# Mutating a nanobody against a Paenibacillus DUF1433 protein

A leucine in a loop of the target, a DUF1433 domain-containing protein from Paenibacillus, lodges between the framework and CDR3 of the nanobody examined here. All structures and outcomes are computed rather than measured, each effect coming from a comparison of predicted interfaces.

Target sequence: MSNEQKEIVQKAEIASLTYFKETYGIDVEFTGHKFIPSDLSHTVSLTGYVKGNKTQEIFSMVDYDTYEVKTGSVPEDIKPLK

Starting nanobody: QVQLQESGGGLVQPGGSLRLSCAASGFTISSYQMSWVRQAPGKGLEVVSDIFPRHGIIYYADSVRGRFTISRDNAKNTLYLQMNSLKPEDTAVYYCAKYDSGGYDYSSYYRGPGTQVTVSS

Backbone model:
């Protein structure tokens, strides 16, 4: 993985950590990433779990031009804050 | 062998509806990330919607959110895109895409030949 790609993943992880904390009040750990082919979109997806519970899987998609979280997913029993 | 065949395109007036189908063979659609991707005249490719296997996650581009609905019928191994309230800017060739779940850092994809959607009065 190139230095540019490592930086993209690091920034996407930061954006996703903020998203999961602000939206659900949870802390997460990331286990993997996938870049979508750049001719389709400038998107990296992240996979992981709720910190302390590896069965509670999470997922996010991050636009790496803006670092907006395009979508995120948590286990069904985790409710958004307010 | 992976095969994808889109159908259901055509000429429709603004405000109209179309349902696109993508018949898949050589793999089980419920096991992979699938997308509808479009290419408007003179433009690059745009992902309009994604559906994922594990989390029931569906994504829509802002330009189509609320108007388009992605779905699949696992018994028929077929992906659908219901397109309502069509606009001239939706005019494009629409492709069904299957993502490779292998690879370490990157996805690759397969797509069909596409189906033309033309929204014009």
């Amino acid at each position: 993985m190139s230095n540019e790609q490592k930086e993209i993943v690091q920034k996407a992880e930061i954006a996703s950590l903020t998203y999961f904390k602000e939206t659900y009040g949870i802390d997460v750990e990331f286990t993997g990433h996938k870049f979508i082919p750049s001719d389709l979109s400038h998107t990296v997806s992240l996979t992981g779990y709720v910190k302390g519970n590896k069965t509670q899987e999470i997922f996010s998609m991050v636009d790496y031009d803006t670092y907006e979280v395009k979508t995120g997913s948590v286990p069904e029993d985790i409710k958004p804050l307010k | 062998q992976v095969q994808l065949q889109e159908s259901g395109g055509g000429l429709v007036q603004p405000g109209g509806s179309l349902r696109l189908s993508c018949a898949a063979s050589g793999f089980t659609i419920s096991s992979y990330q699938m997308s509808w991707v479009r290419q408007a005249p003179g433009k690059g490719l745009e992902v309009v919607s994604d559906i994922f296997p594990r989390h029931g996650i569906i994504y829509y581009a802002d330009s189509v959110r609320g108007r388009f609905t992605i779905s699949r019928d696992n018994a028929k191994n077929t992906l659908y895109l219901q397109m309502n309230s069509l606009k001239p800017e939706d005019t494009a060739v629409y492709y069904c895409a299957k993502y490779d779940s292998g690879g370490y850092d990157y996805s690759s994809y397969y797509r069909g030949p596409g189906t033309q959607v033309t929204v014009s009065s």

Numbering runs sequentially along each chain rather than by an antibody scheme. The leucine, target L40, meets binder V37, L45, V47, Y99 and Y109. CDR3 pairs with the target strand H33–F35, while CDR2 covers target F59, M61, K70 and S73. Each step mutates the baseline, the best nanobody so far.

## Step 1: Y99->R, S107->T

The calculation strongly disfavors Y99->R with S107->T. In the baseline CDR3, Y99 rests against target I36 and L40, and S107 shares a backbone hydrogen bond with target F35. The mutant cannot be placed reliably, perhaps because arginine brings a charge to a hydrophobic patch.

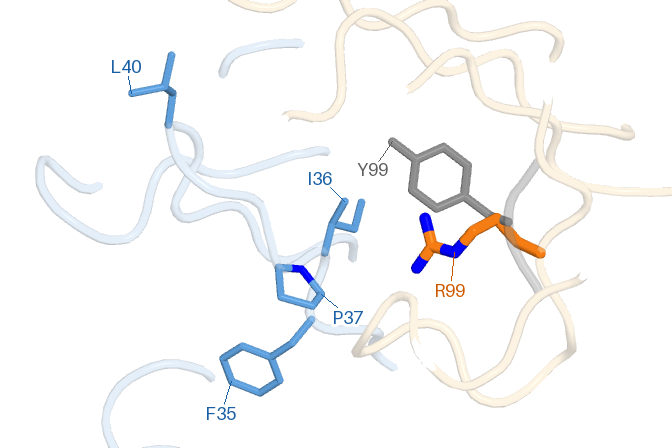
Y99->R is shown with the old side chain gray, the new one orange, and target F35, I36, P37 and L40 blue. In every panel, a dashed line is a polar contact in that particular model; the text follows the consensus of the predictions, so the two can differ.

## Step 2: I57->Q, Y109->R

With I57->Q and Y109->R, the modelled interaction gets much weaker. CDR2's I57 originally touches target F59 and S73, while CDR3's Y109 covers target P37, D39 and L40 and hydrogen-bonds to that aspartate. Both mutations make a packing residue more polar, a plausible cost, but no dependable complex emerges to show their contacts.

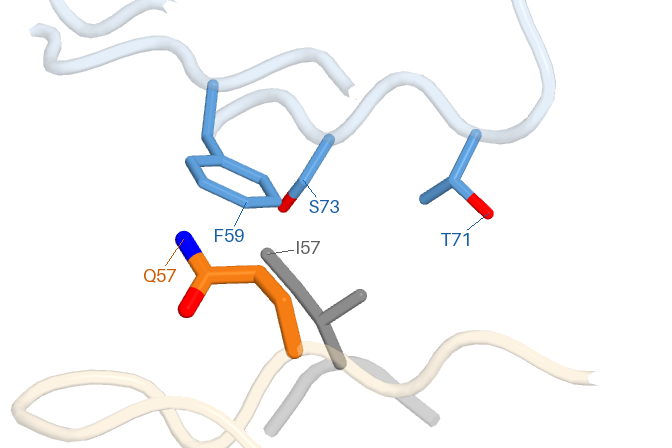
I57->Q appears beside target F59, T71 and S73.

## Step 3: S101->D, D105->H

S101->D with D105->H is favored, and both CDR3 mutations enter the baseline. Serine only grazes target K34, whereas aspartate forms a salt bridge with it. Binder H105 preserves the hydrogen bonds to target H33 and the F35 backbone, and adds contact with target M1. The charge pair is an attractive explanation, although neither mutation is tested alone.

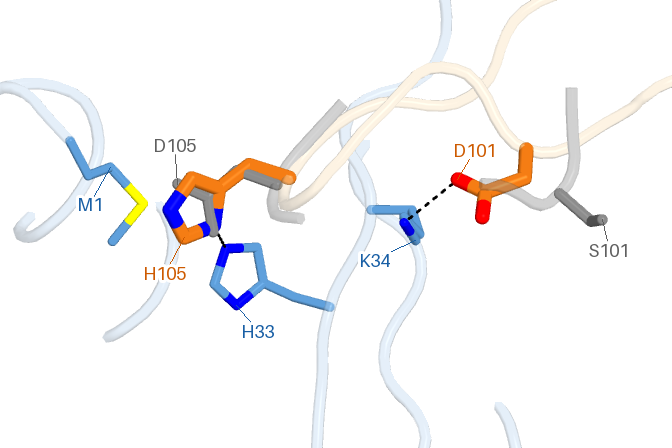
D105->H and S101->D are drawn with target M1, H33 and K34.

## Step 4: Q33->I, Y59->D, G103->D

Together, Q33->I, Y59->D and G103->D are heavily disfavored. Position 33 in CDR1 stays marginal. Binder D59 gains a salt bridge to target K70, as does binder R54 to target E57. However, D103 loses glycine's backbone hydrogen bond to target K34, and binder H105 leaves target M1 and H33. New backbone bonds from binder G102 and Y104 suggest that CDR3 slips along the strand, which may outweigh the added charge pairs.

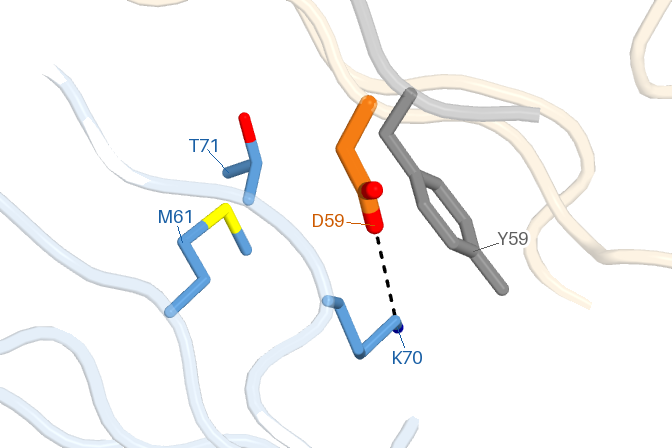
Y59->D is shown near target M61, K70 and T71.

## Step 5: F52->I, I57->A

The modelled interaction gets stronger with F52->I and I57->A, and both are carried forward. Binder I52 keeps the contact with target F59 but gives up M61, while A57 still touches target S73. Nearby, binder D50 reaches target M61, binder H55 meets target P75, and binder R54 forms a salt bridge with target E57. Smaller side chains may let CDR2 settle closer.

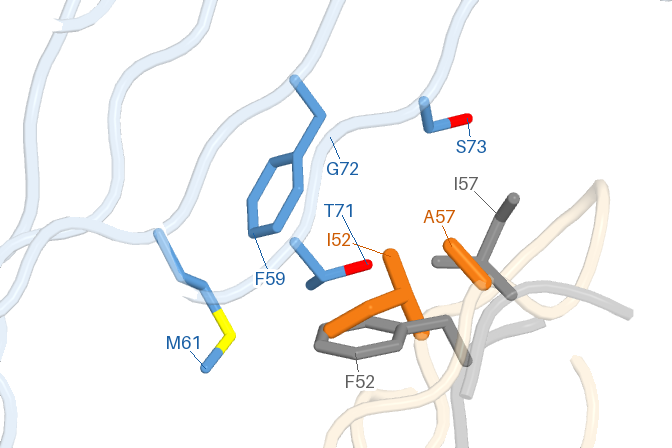
F52->I and I57->A appear with target F59, M61, T71, G72 and S73.

## Step 6: Y104->L, Y109->L

Y104->L with Y109->L weakens the modelled interaction. Binder position 104 retains its backbone hydrogen bond to target K34. L109 reaches only target L40, losing tyrosine's contacts with target P37 and D39, including the hydrogen bond, which makes it the likelier cause.

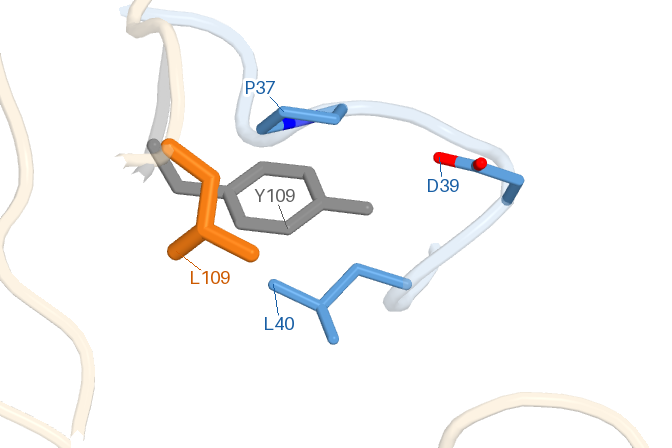
Y109->L is drawn beside target P37, D39 and L40.

## Step 7: S108->M, Y109->I

S108->M and Y109->I are disfavored by a wide margin. Methionine, like serine, merely brushes target P37. Isoleucine keeps target L40 but loses P37 and D39, as leucine does. An aliphatic side chain here apparently replaces neither the ring's reach nor its hydroxyl.

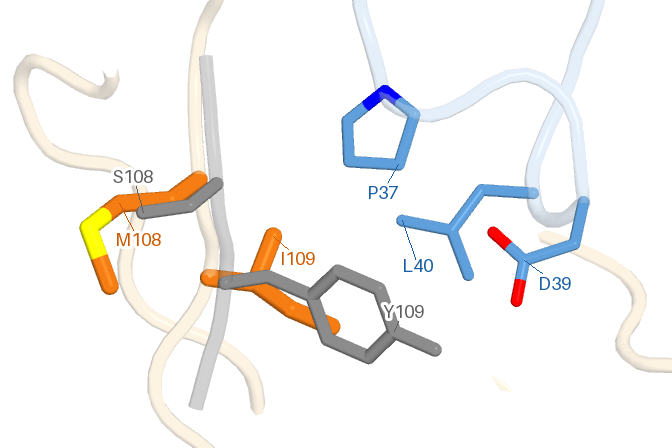
Y109->I and S108->M are shown with target P37, D39 and L40.

## Step 8: R54->K, Y104->D, Y106->G

Combining R54->K, Y104->D and Y106->G leaves the modelled interaction far weaker. Lysine preserves the salt bridge to target E57. Binder D104 trades the backbone bond to target K34 for contacts with target M1, Q5 and H33, while binder G103 and H105 lose hydrogen bonds. G106 gives up tyrosine's bond to target Q5 and most contact with target F35. The missing ring and the rearranged loop could both contribute.

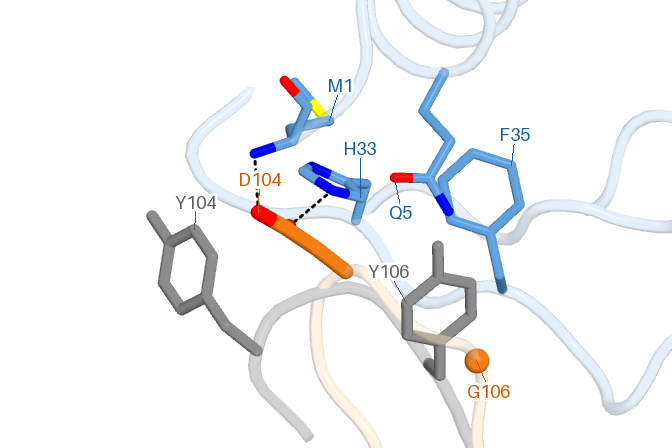
Y104->D and Y106->G appear with target M1, Q5, H33 and F35, the old binder laid onto the new pose.

## Step 9: H105->D, Y106->W, S107->L

The calculation favors H105->D, Y106->W and S107->L, which join the baseline. The restored aspartate keeps histidine's contacts and also lies against target F35. Tryptophan gives up the hydrogen bond to target Q5 but spreads from target F35 onto I36 and P37. Leucine retains serine's backbone pairing and contact with target I36, adding target K34. Broader nonpolar packing plausibly outweighs the lost hydrogen bonds, which include one from binder G103 to target K34.

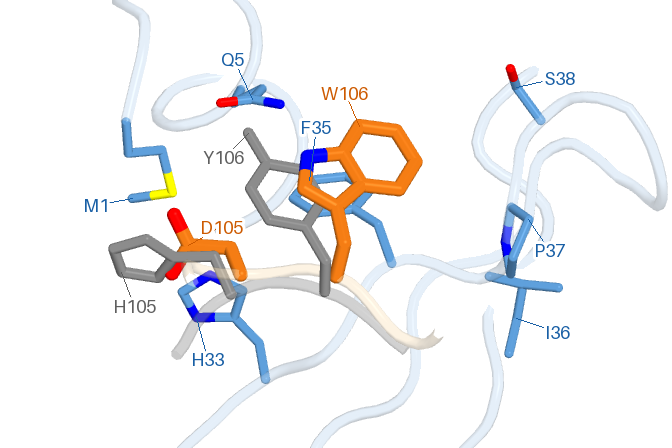
H105->D and Y106->W are drawn with target M1, Q5, H33 and F35–S38.

## Step 10: I58->H, Y99->W, D105->Y

I58->H, Y99->W and D105->Y are strongly disfavored as a set. In the baseline, I58's backbone bonds to target T71, Y99 meets target I36 and L40, and D105 sits against target M1, H33 and F35. Larger rings might crowd these sites, but the mutant's placement is too uncertain to tell.

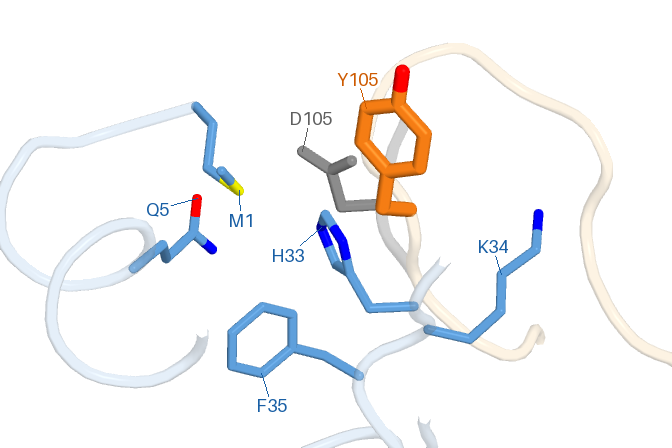
D105->Y is shown with target M1, Q5, H33, K34 and F35.

## Step 11: Y104->G, W106->Y, S108->T

Y104->G, W106->Y and S108->T leave the modelled interaction essentially unchanged, so the baseline stands. Glycine retains the backbone bond to target K34, suggesting that this side chain is dispensable. Binder Y106 keeps target F35 and I36 but loses P37, which threonine, like serine, only skims.

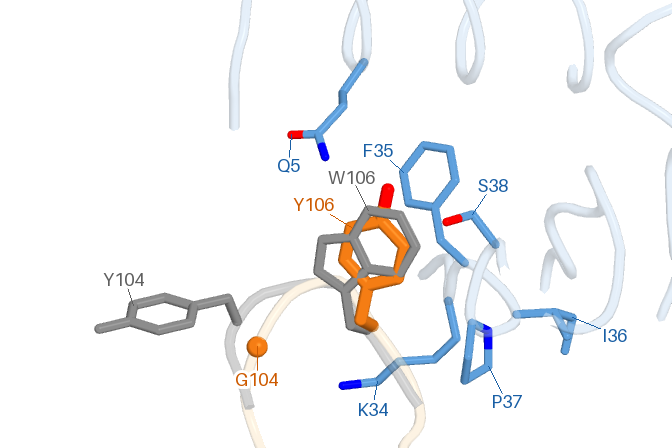
W106->Y and Y104->G appear with target Q5 and K34–S38.

## Step 12: I58->T, Y99->I

The calculation is about neutral toward I58->T with Y99->I, and neither is kept. Threonine preserves the bond to target T71, as suits a backbone contact. I99 largely withdraws from target I36 and L40, and binder D105 loses its packing against target F35. The contacts do not explain why this costs so little.

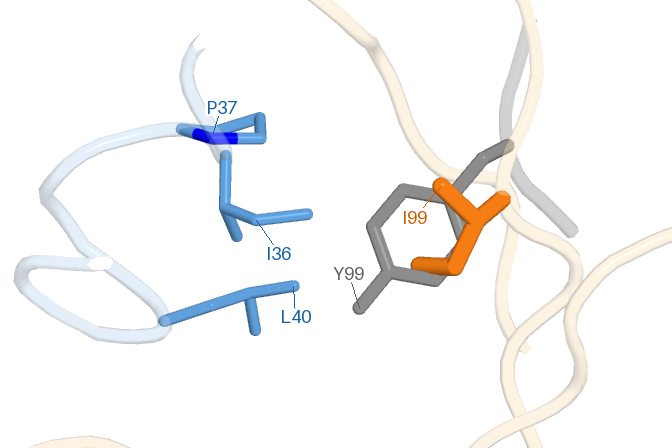
Y99->I is drawn near target I36, P37 and L40.

## Step 13: I52->F, Y99->I, W106->Y

With I52->F, Y99->I and W106->Y, the modelled interaction gets weaker. Phenylalanine keeps target F59 and M61 and adds T71. I99 loses target I36 and scarcely reaches L40, while Y106 exchanges target I36 and P37 for a hydrogen bond to target Q5. These two mutations are tolerated in separate steps, so the cost may come from uncovering target I36 on both sides, or from phenylalanine's bulk.

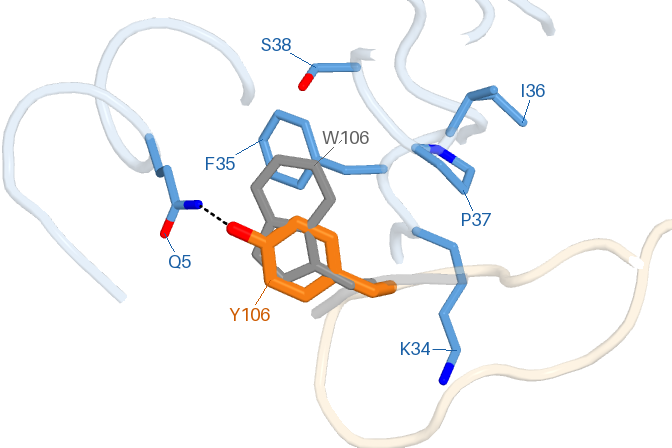
W106->Y is shown beside target Q5 and K34–S38.

## Step 14: A57->S, Y99->R, D101->K

A57->S, Y99->R and D101->K are sharply disfavored. Baseline A57 touches target T71, Y99 covers target I36 and L40, and D101 pairs with target K34. No trustworthy arrangement is found for the mutant. Lysine would be expected to repel target K34, and arginine again faces nonpolar residues.

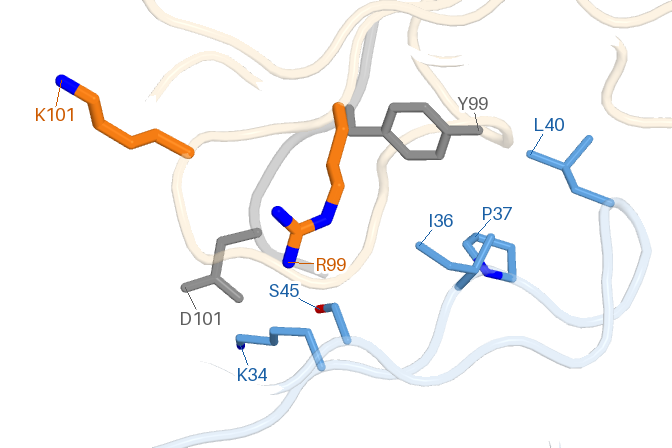
Y99->R and D101->K appear with target K34, I36, P37, L40 and S45, the variant laid onto the baseline pose.

## Step 15: I52->V, Y99->G, L107->Y

I52->V, Y99->G and L107->Y make the modelled interaction much weaker. Baseline I52 contacts target F59 and M61, Y99 contacts target I36 and L40, and L107 lies along target K34–I36. Glycine may leave a cavity and tyrosine may crowd the strand, but without a reliable complex the cause stays open.

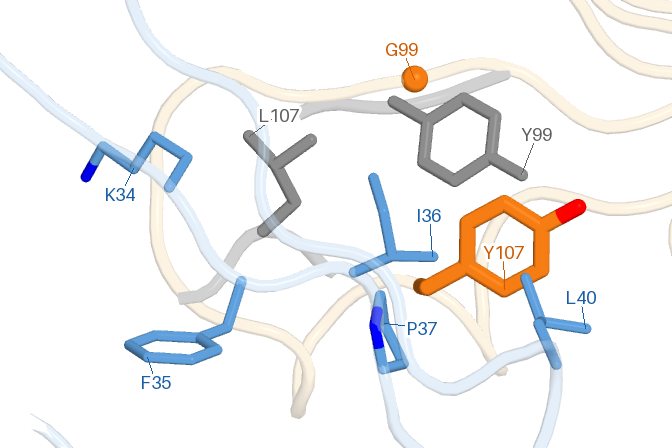
L107->Y and Y99->G are drawn with target K34–P37 and L40, the variant laid onto the baseline pose.

## Step 16: Y59->D, D105->Y

The calculation disfavors Y59->D with D105->Y. Binder D59 still touches target K70 and T71, this time without a salt bridge. Y105 keeps the backbone pairing but loses the hydrogen bond to target H33 and the packing against target F35. Those losses may explain the outcome, though removing the ring at binder position 59 could also matter.

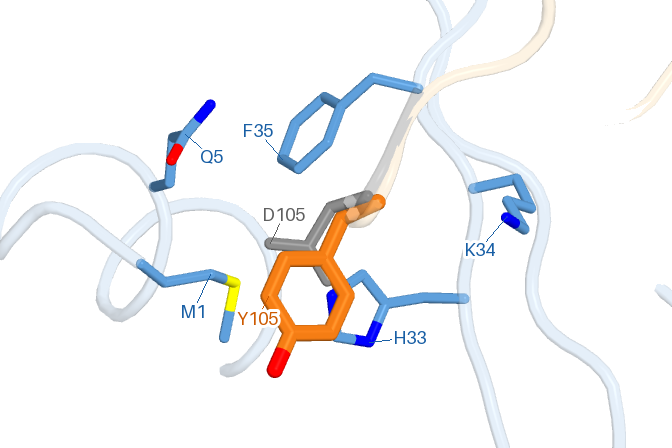
D105->Y appears beside target M1, Q5, H33, K34 and F35.

## The resulting design: F52->I, I57->A, S101->D, Y106->W, S107->L

The best design is the baseline from step 9, whose interface is confidently modelled and predicted to be much stronger than the starting one. Binder position 105 has returned to aspartate.

Final nanobody: QVQLQESGGGLVQPGGSLRLSCAASGFTISSYQMSWVRQAPGKGLEVVSDIIPRHGAIYYADSVRGRFTISRDNAKNTLYLQMNSLKPEDTAVYYCAKYDDGGYDWLSYYRGPGTQVTVSS

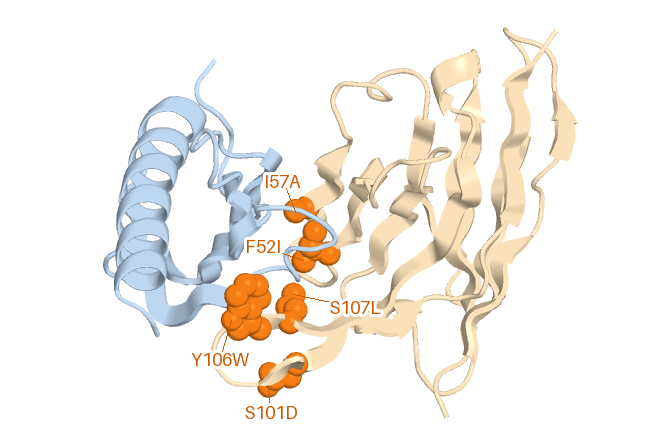
The whole final complex shows the target pale blue, the binder pale orange, and side chains that differ from the start as orange spheres.

## What the predictions favor

Around target L40, the predictions favor a nonpolar enclosure of binder V37, L45, V47, Y99 and Y109. Tyrosine suits position 109, where it also reaches target P37 and D39; designs with leucine, isoleucine or arginine there fare worse. Position 99 can tolerate isoleucine, whereas every combination containing arginine, tryptophan or glycine there is strongly disfavored.

Along target H33–P37, they favor backbone pairing through binder positions 105 and 107, with aspartate at 101 facing target K34. Position 105 suits aspartate or histidine, both able to hydrogen-bond to target H33, rather than tyrosine. Position 106 suits an aromatic ring and 107 a leucine, while the side chain at 104 appears optional.

In CDR2, the compact pair I52 and A57 is preferred over the larger originals. Because mutations always come in groups, these preferences are inferences. On that basis, the predictions argue against placing charge on the hydrophobic patch, stripping the rings from binder positions 106 and 109, or gaining salt bridges at the expense of CDR3's alignment on the strand.